# Shaping a minibinder against a YggU family protein

The starting design was a 70-residue, three-helix minibinder with no well-defined position on its target, a YggU family protein from the Parcubacteria group.

Target: MYIKVEVLAGAKEESVEKTGCDSFVISVREKAEQNSANRRILELIRTEFGGRGVVVKIISGHHSPRKILSVEKPPPRRPAEEARKNPPEKRDLK

Starting design: GPREFFRRAIRDLRTVSHDDVMAVFHRYDPFMERLLSEGQFSPDEAEFARAAFDQFIDIFIRRERARQNQ

Structure prediction before any mutation:
Amino acid sequence: MYIKVEVLAGAKEESVEKTGCDSFVISVREKAEQNSANRRILELIRTEFGGRGVVVKIISGHHSPRKILSVEKPPPRRPAEEARKNPPEKRDLK
Amino acid sequence: GPREFFRRAIRDLRTVSHDDVMAVFHRYDPFMERLLSEGQFSPDEAEFARAAFDQFIDIFIRRERARQNQ
Repeated sequence: MYIKVEVLAGAKEESVEKTGCDSFVISVREKAEQNSANRRILELIRTEFGGRGVVVKIISGHHSPRKILSVEKPPPRRPAEEARKNPPEKRDLK
Repeated sequence: GPREFFRRAIRDLRTVSHDDVMAVFHRYDPFMERLLSEGQFSPDEAEFARAAFDQFIDIFIRRERARQNQ
């Protein structure tokens, strides 16, 4: 899933506010310095969506206050992951 | 001009087949980001460009949500 995030960097207080079904406004104390602010935003969104099993990436706006993130929750229906419990092609050897 | 570029990006993302949405997004998005960060826009052009990029992003999100719901 994809979300819009508007970032208020260098804020006095940290906050996460959902402003729509796929929109957030996030305040962080880190300045608009590249890595620390972006890293904190990813941590906050990961927590908002259920924790460390969640994968969050910046898709657009790495250097912009307006960002698009992809959020992938832990997968409930991934047949490929269930198939990994099998050796690749040696099922014939059972 | 940039107005025509943004309009084309939006049109392409709206009309492309479902399987190609991500490819079209990645084709346009880096260049749109560069124009927004490096472009020398008048205030009116800057407002247009920001609104156009926002629309482009909204289309991407809506199409990806529709895919996930099916």

All structures and binding outcomes here were computed from models of the two proteins together, and none was measured. Each step mutated the parent, the best binder so far, and mutations were carried forward only where stated. Residues belong to the binder unless identified as the target's.

## Step 1: R14A, F25Y, I57M

With R14A, F25Y and I57M, one in each helix, the design came out behind in the prediction. Neither parent nor variant could be placed reliably, so contacts offered no explanation.

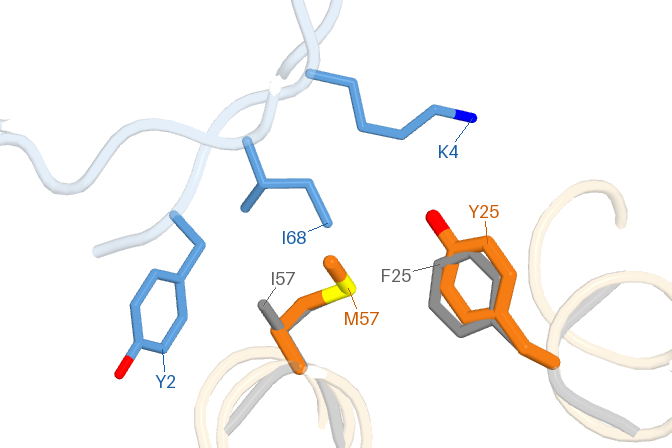
I57M and F25Y near target Tyr2, Lys4 and Ile68, with the old binder overlaid on the new pose (old side chains gray, new ones orange, target residues blue). Dashes in these pictures mark polar contacts in a single prediction; a bond that most other predictions lack is treated as absent in the text.

## Step 2: F53L, E64I

The predicted effect of F53L and E64I, both in helix 3, was negative. The binder still lacked a settled position, leaving the cause unknown.

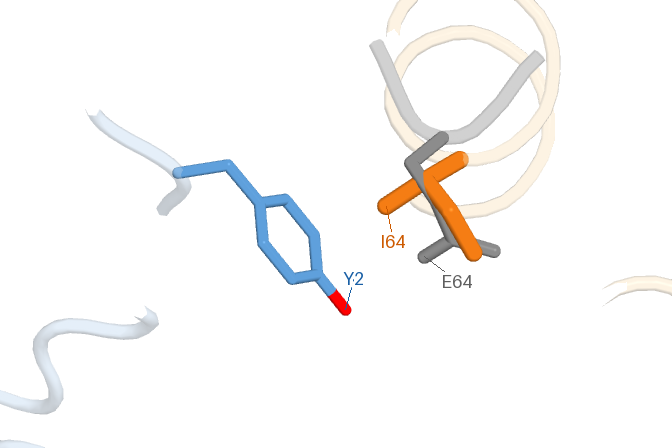
E64I beside target Tyr2, with the old binder overlaid on the new pose.

## Step 3: A23R, R50D, F53Q

A23R, R50D and F53Q improved the modelled interface, and this variant became the parent. A defined pose emerged, with helix 3 against the target's strands. Target Arg66 made a salt bridge and a backbone hydrogen bond with Asp50, and a hydrogen bond with Gln53. Arg23, in helix 2, found no consistent partner. Reversing the charge at position 50 plausibly turned repulsion into attraction, although that mutation was not tested alone.

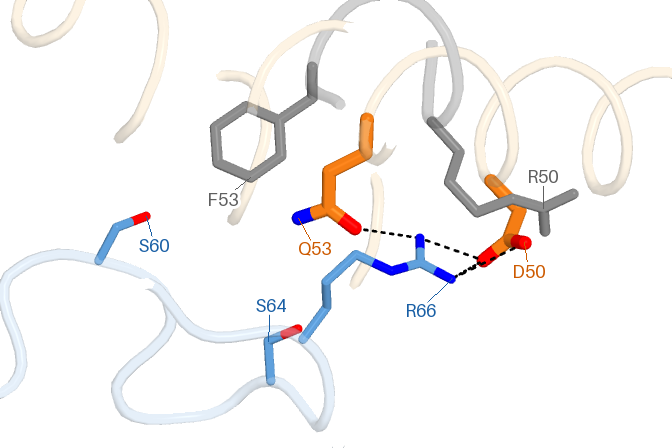
R50D and F53Q with target Ser60, Ser64 and Arg66.

## Step 4: D54E, I61D, E64L

Combining D54E, I61D and E64L in helix 3 had a strongly negative predicted effect, and the pose became uncertain. In the parent, Asp54 formed salt bridges with target Lys4 and Arg66, Ile61 lay against target Ile3, Lys4 and Asp22, and Glu64 touched target Tyr2. A new carboxylate beside the target's acidic Asp22 was one possible cause.

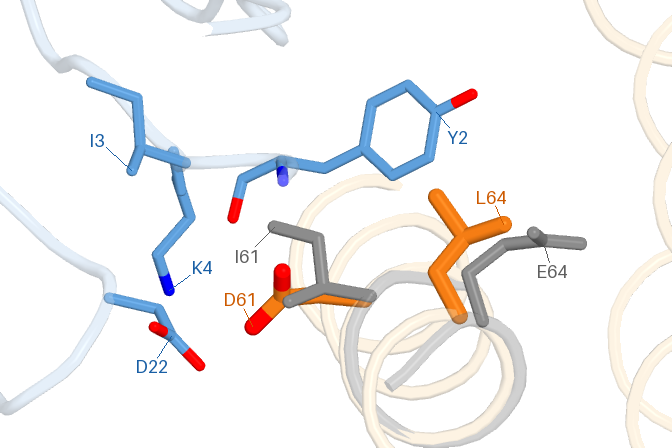
I61D and E64L overlaid on the earlier pose, near target Tyr2, Ile3, Lys4 and Asp22.

## Step 5: V16A, Q53F

The V16A and Q53F variant came out far behind in the prediction, with no dependable placement. Val16, in a loop, had made no lasting target contact. Suspicion therefore fell on Phe53, whose ring could not reproduce glutamine's hydrogen bond to target Arg66.

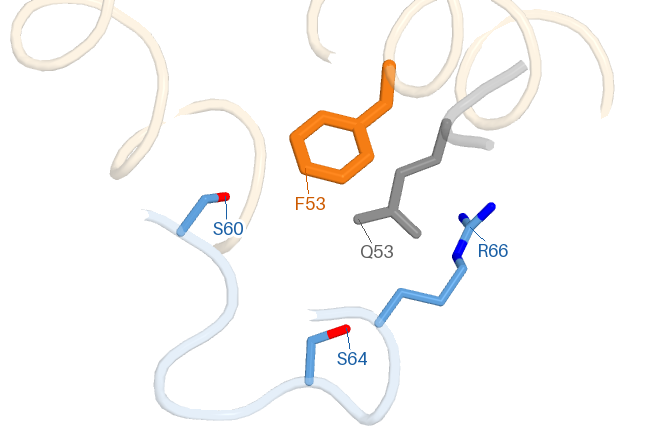
Q53F near target Ser60, Ser64 and Arg66.

## Step 6: D50N, I57L, R65I

After D50N, I57L and R65I, the modelled interface deteriorated sharply and lost its definition. Helix 3 gave up the charges that paired Asp50 with target Arg66 and Arg65 with target Asp22. It also changed shape where Ile57 had rested on target Lys4, Arg66 and Ile68. Any of these changes could have contributed.

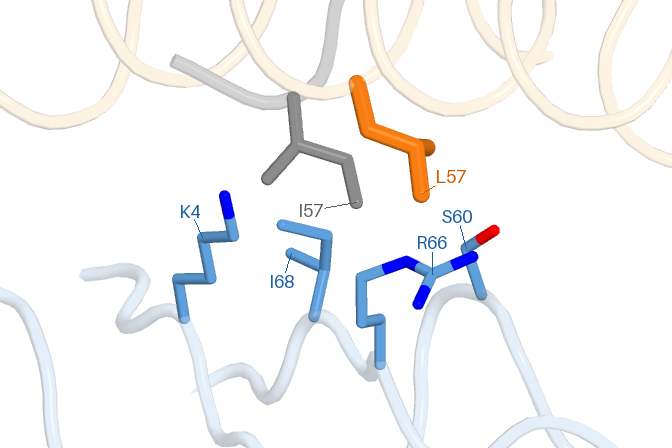
I57L among target Lys4, Ser60, Arg66 and Ile68.

## Step 7: E33N, D54Y, I61N

E33N, D54Y and I61N left the design far behind in the prediction, its position unresolved. Glu33 in helix 2 had touched target Gly61 and hydrogen-bonded to the backbone of target His63. Shortening it, removing Asp54's charge and making position 61 polar each threatened a different part of the interface.

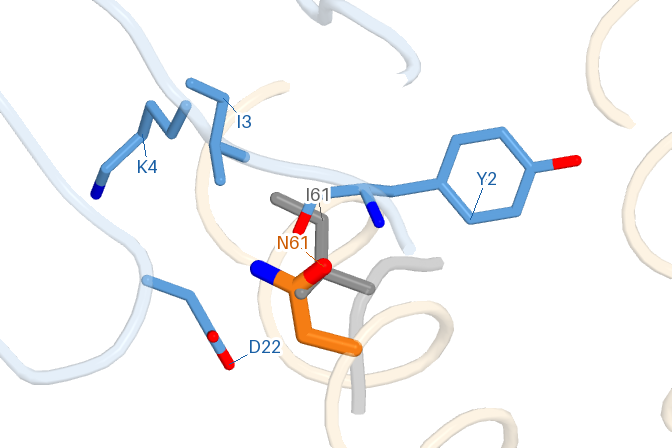
I61N overlaid on the earlier pose, near target Tyr2, Ile3, Lys4 and Asp22.

## Step 8: D29S

On its own, D29S in helix 2 had a large negative predicted effect. Asp29 had hydrogen-bonded to target Ser60, and the variant could not be positioned reliably. Serine, shorter and uncharged, probably could not maintain that link.

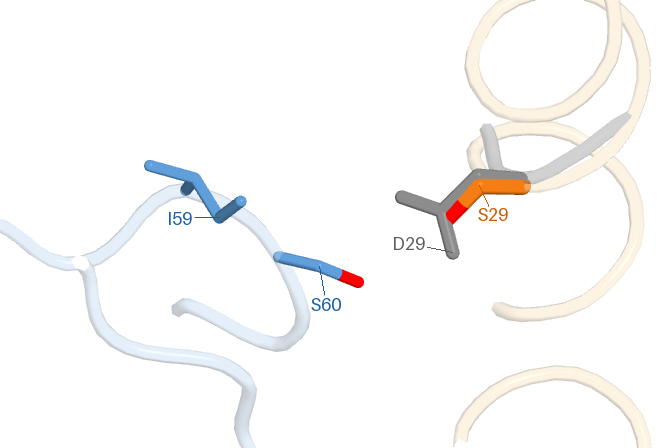
D29S overlaid on the earlier pose, beside target Ile59 and Ser60.

## Step 9: I57M

On its own, I57M greatly improved the modelled interface and was carried forward. Ile57 had contacted target Lys4, Arg66 and Ile68, whereas Met57 lay along target Arg66, Lys67 and Ile68. Glu33 also gained contact with target Ser64. Methionine's flexible, unbranched chain probably followed the strand more closely. The same mutation had been in the losing variant of step 1, showing how other mutations or a different parent can hide a useful change.

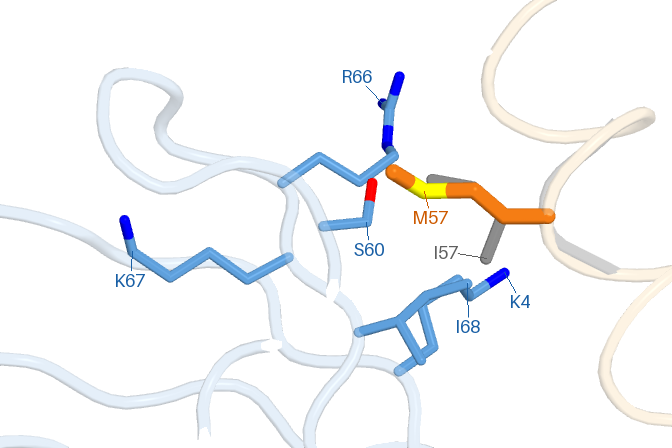
I57M with target Lys4, Ser60, Arg66, Lys67 and Ile68.

## Step 10: E33V, E64R

The prediction put E33V with E64R far behind the parent. Glu33 had hydrogen-bonded to the target's loop backbone at His62 and His63, but the short, nonpolar Val33 only grazed target Ser60. Asp54 also lost its hold on target Arg66. Since Arg64 still touched target Tyr2, E33V seemed the likelier cause.

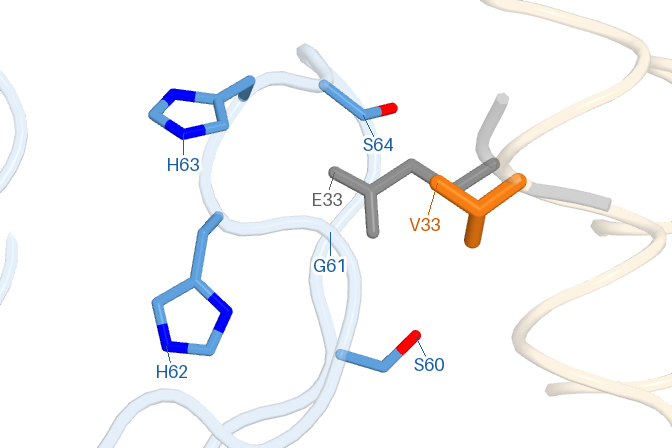
E33V beside the target segment from Ser60 to Ser64.

## Step 11: D54E, D58N

D54E and D58N made the modelled interface deteriorate markedly. Glu54 kept the salt bridge to target Lys4 but lost target Arg66, while Asn58 replaced a salt bridge to target Lys4 with a hydrogen bond. These basic residues apparently needed acids of a particular reach, their full charge, or both.

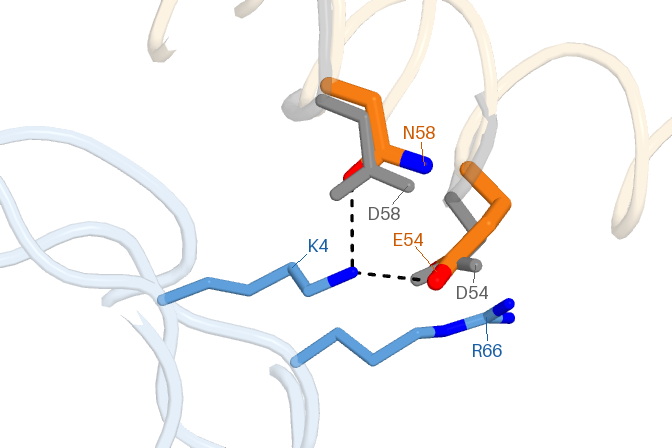
D54E and D58N with target Lys4 and Arg66.

## Step 12: M22T, Q53E, E64N

Together, M22T, Q53E and E64N were strongly negative in the prediction, and no clear pose remained. Met22 and Glu64 had both touched target Tyr2, and shorter replacements may have fallen out of reach. Glu53 might have been expected to attract target Arg66, but its separate effect was unknown.

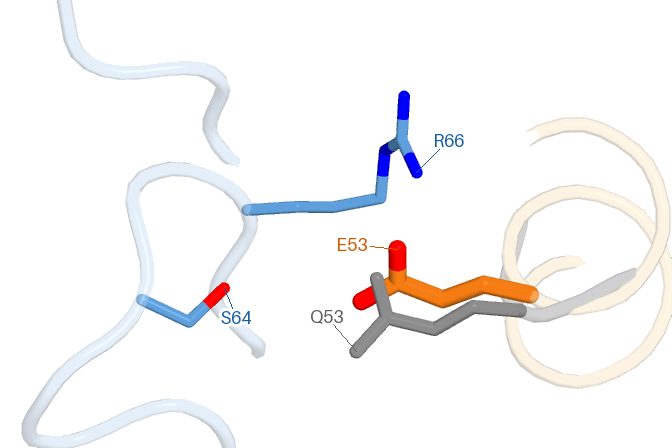
Q53E overlaid on the earlier pose, near target Ser64 and Arg66.

## Step 13: M57L

With M57L, the modelled interface deteriorated greatly. Leu57 touched target Arg66 and Ile68 but not Lys67. Phe25 also lost target Ile68, and Gln53 its hydrogen bond to target Arg66. As both side chains are hydrophobic, shape probably made the difference: methionine outperformed both branched alternatives.

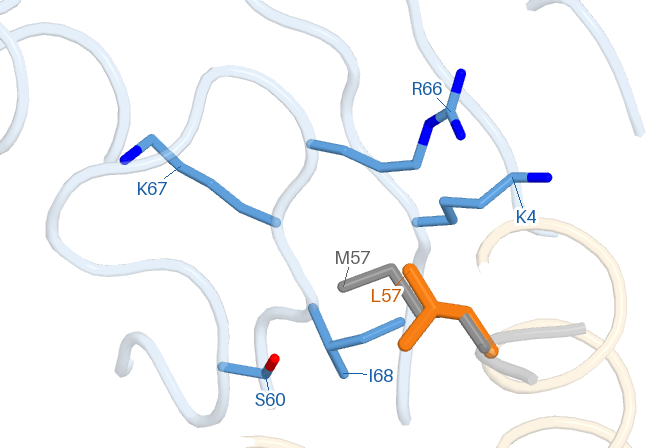
M57L among target Lys4, Ser60, Arg66, Lys67 and Ile68.

## Step 14: F60I

F60I, in helix 3, came out far behind in the prediction. Phe60 had spanned target Tyr2, Ile59 and Ile68, whereas Ile60 merely brushed the last of these. Gln53 again lost its hydrogen bond. This hydrophobic patch appeared to need the breadth of a ring.

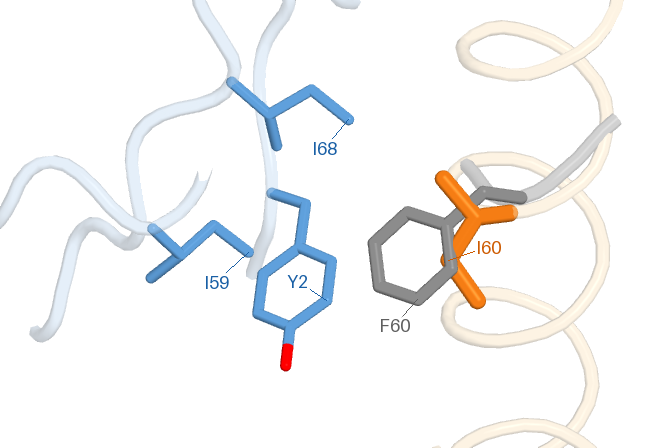
F60I with target Tyr2, Ile59 and Ile68.

## Step 15: H26L, Q53Y, I61L

For H26L, Q53Y and I61L, the predicted effect was negative. Position 26 still scarcely reached target Ile59, and Tyr53 hydrogen-bonded to target Ser60 instead of Arg66. Leu61 gained target Tyr2 and Ile68 but left Asp22, while Phe25 lost target Ile68. The new contacts apparently did not repay the losses.

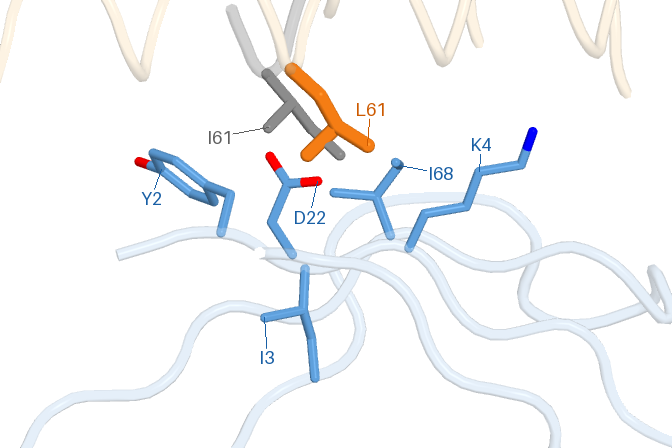
I61L among target Tyr2, Ile3, Lys4, Asp22 and Ile68.

## Step 16: D29T, E33Y

Under D29T and E33Y, the modelled interface deteriorated severely, leaving no trustworthy pose. Helix 2 lost the carboxylates that had hydrogen-bonded to target Ser60 and the adjoining loop. This agreed with steps 8 and 10, without separating the two effects.

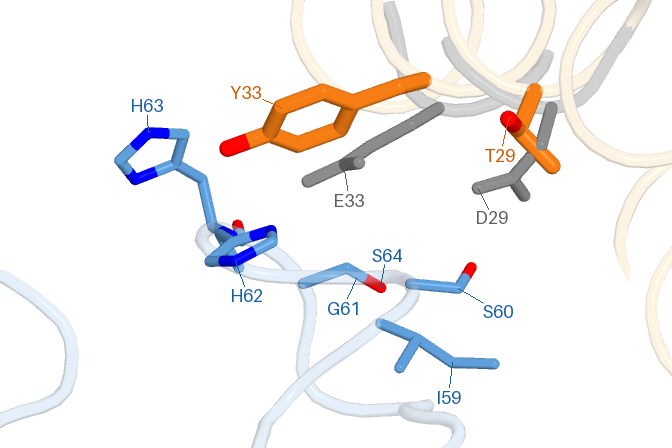
E33Y and D29T overlaid on the earlier pose, along target Ile59 to Ser64.

## Step 17: H26R, I61V

H26R with I61V came out ahead in the prediction and became the parent. Arg26 had no regular target partner. The smaller Val61 kept target Ile3 and Asp22 and exchanged target Lys4 for Tyr2, while Asp58 gained packing against that lysine. Phe25 lost target Ile68, and Glu33 its links to target His63 and Ser64. Valine may have let helix 3 sit better, but Arg26 could also have contributed.

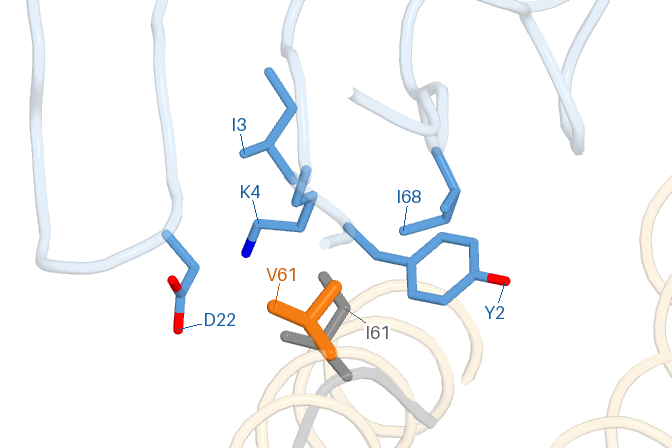
I61V among target Tyr2, Ile3, Lys4, Asp22 and Ile68.

## Step 18: E4A, F25Y, F41L

E4A, F25Y and F41L left the prediction essentially unchanged, so the parent was retained. Positions 4, in helix 1, and 41, in a loop, made no persistent target contact before or after. Tyr25 still lay against target Ser60 and added a hydrogen bond to it, while Asp29 lost its own. One bond may have substituted for the other.

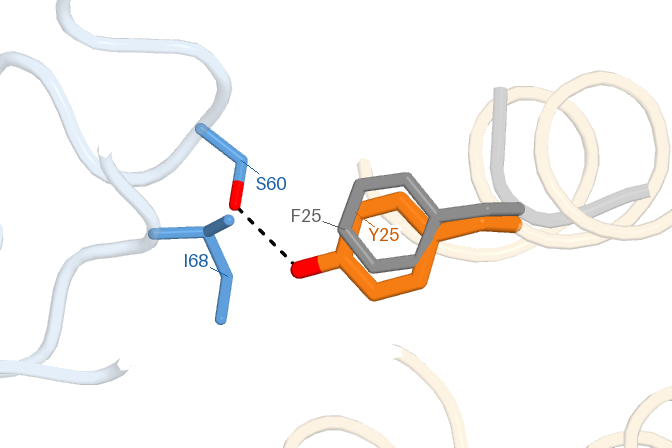
F25Y beside target Ser60 and Ile68.

## The final design

The best design came from step 17. It carried A23R, H26R, R50D, F53Q, I57M and I61V, and came out far ahead of the start in the prediction, with a confidently modelled interface.

Final design: GPREFFRRAIRDLRTVSHDDVMRVFRRYDPFMERLLSEGQFSPDEAEFADAAQDQFMDIFVRRERARQNQ

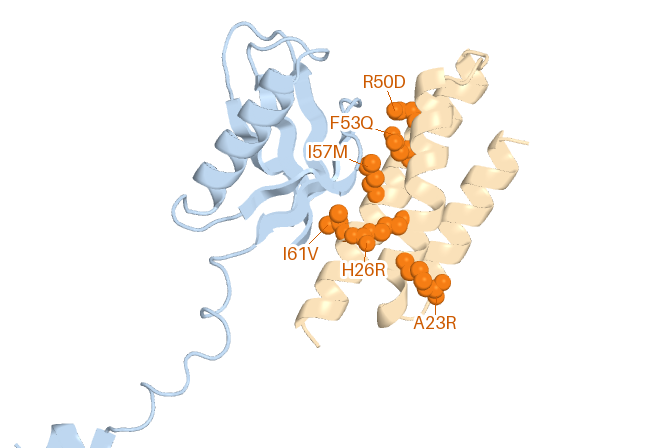
The final complex, with the target pale blue, the binder pale orange and side chains that differ from the start as orange spheres.

## What this target wants from a binder

The predictions favored a helix 3 that matched the target's charges. Asp50, Asp54 and Asp58 served the basic pair of target Arg66 and Lys4, Gln53 added a hydrogen bond to that arginine, and Arg65 paired with target Asp22.

They also favored particular hydrophobic shapes: flexible Met57 against target Arg66 and Ile68, aromatic Phe60 across target Tyr2, Ile59 and Ile68, and, less certainly, small Val61 by target Tyr2 and Ile3. Met22 and Glu64 also leaned on target Tyr2. From helix 2, Asp29 and an aromatic residue at position 25 met target Ser60. Glu33 seemed worth keeping, although its loop contacts faded in the final model.

The clearest changes to avoid were serine at 29, branched side chains at 57 and isoleucine at 60, each tested alone. Combined mutations also argued against aromatics at 53, polar residues at 61, lengthening Asp54 and neutralizing the acids that faced target Lys4 and Arg66.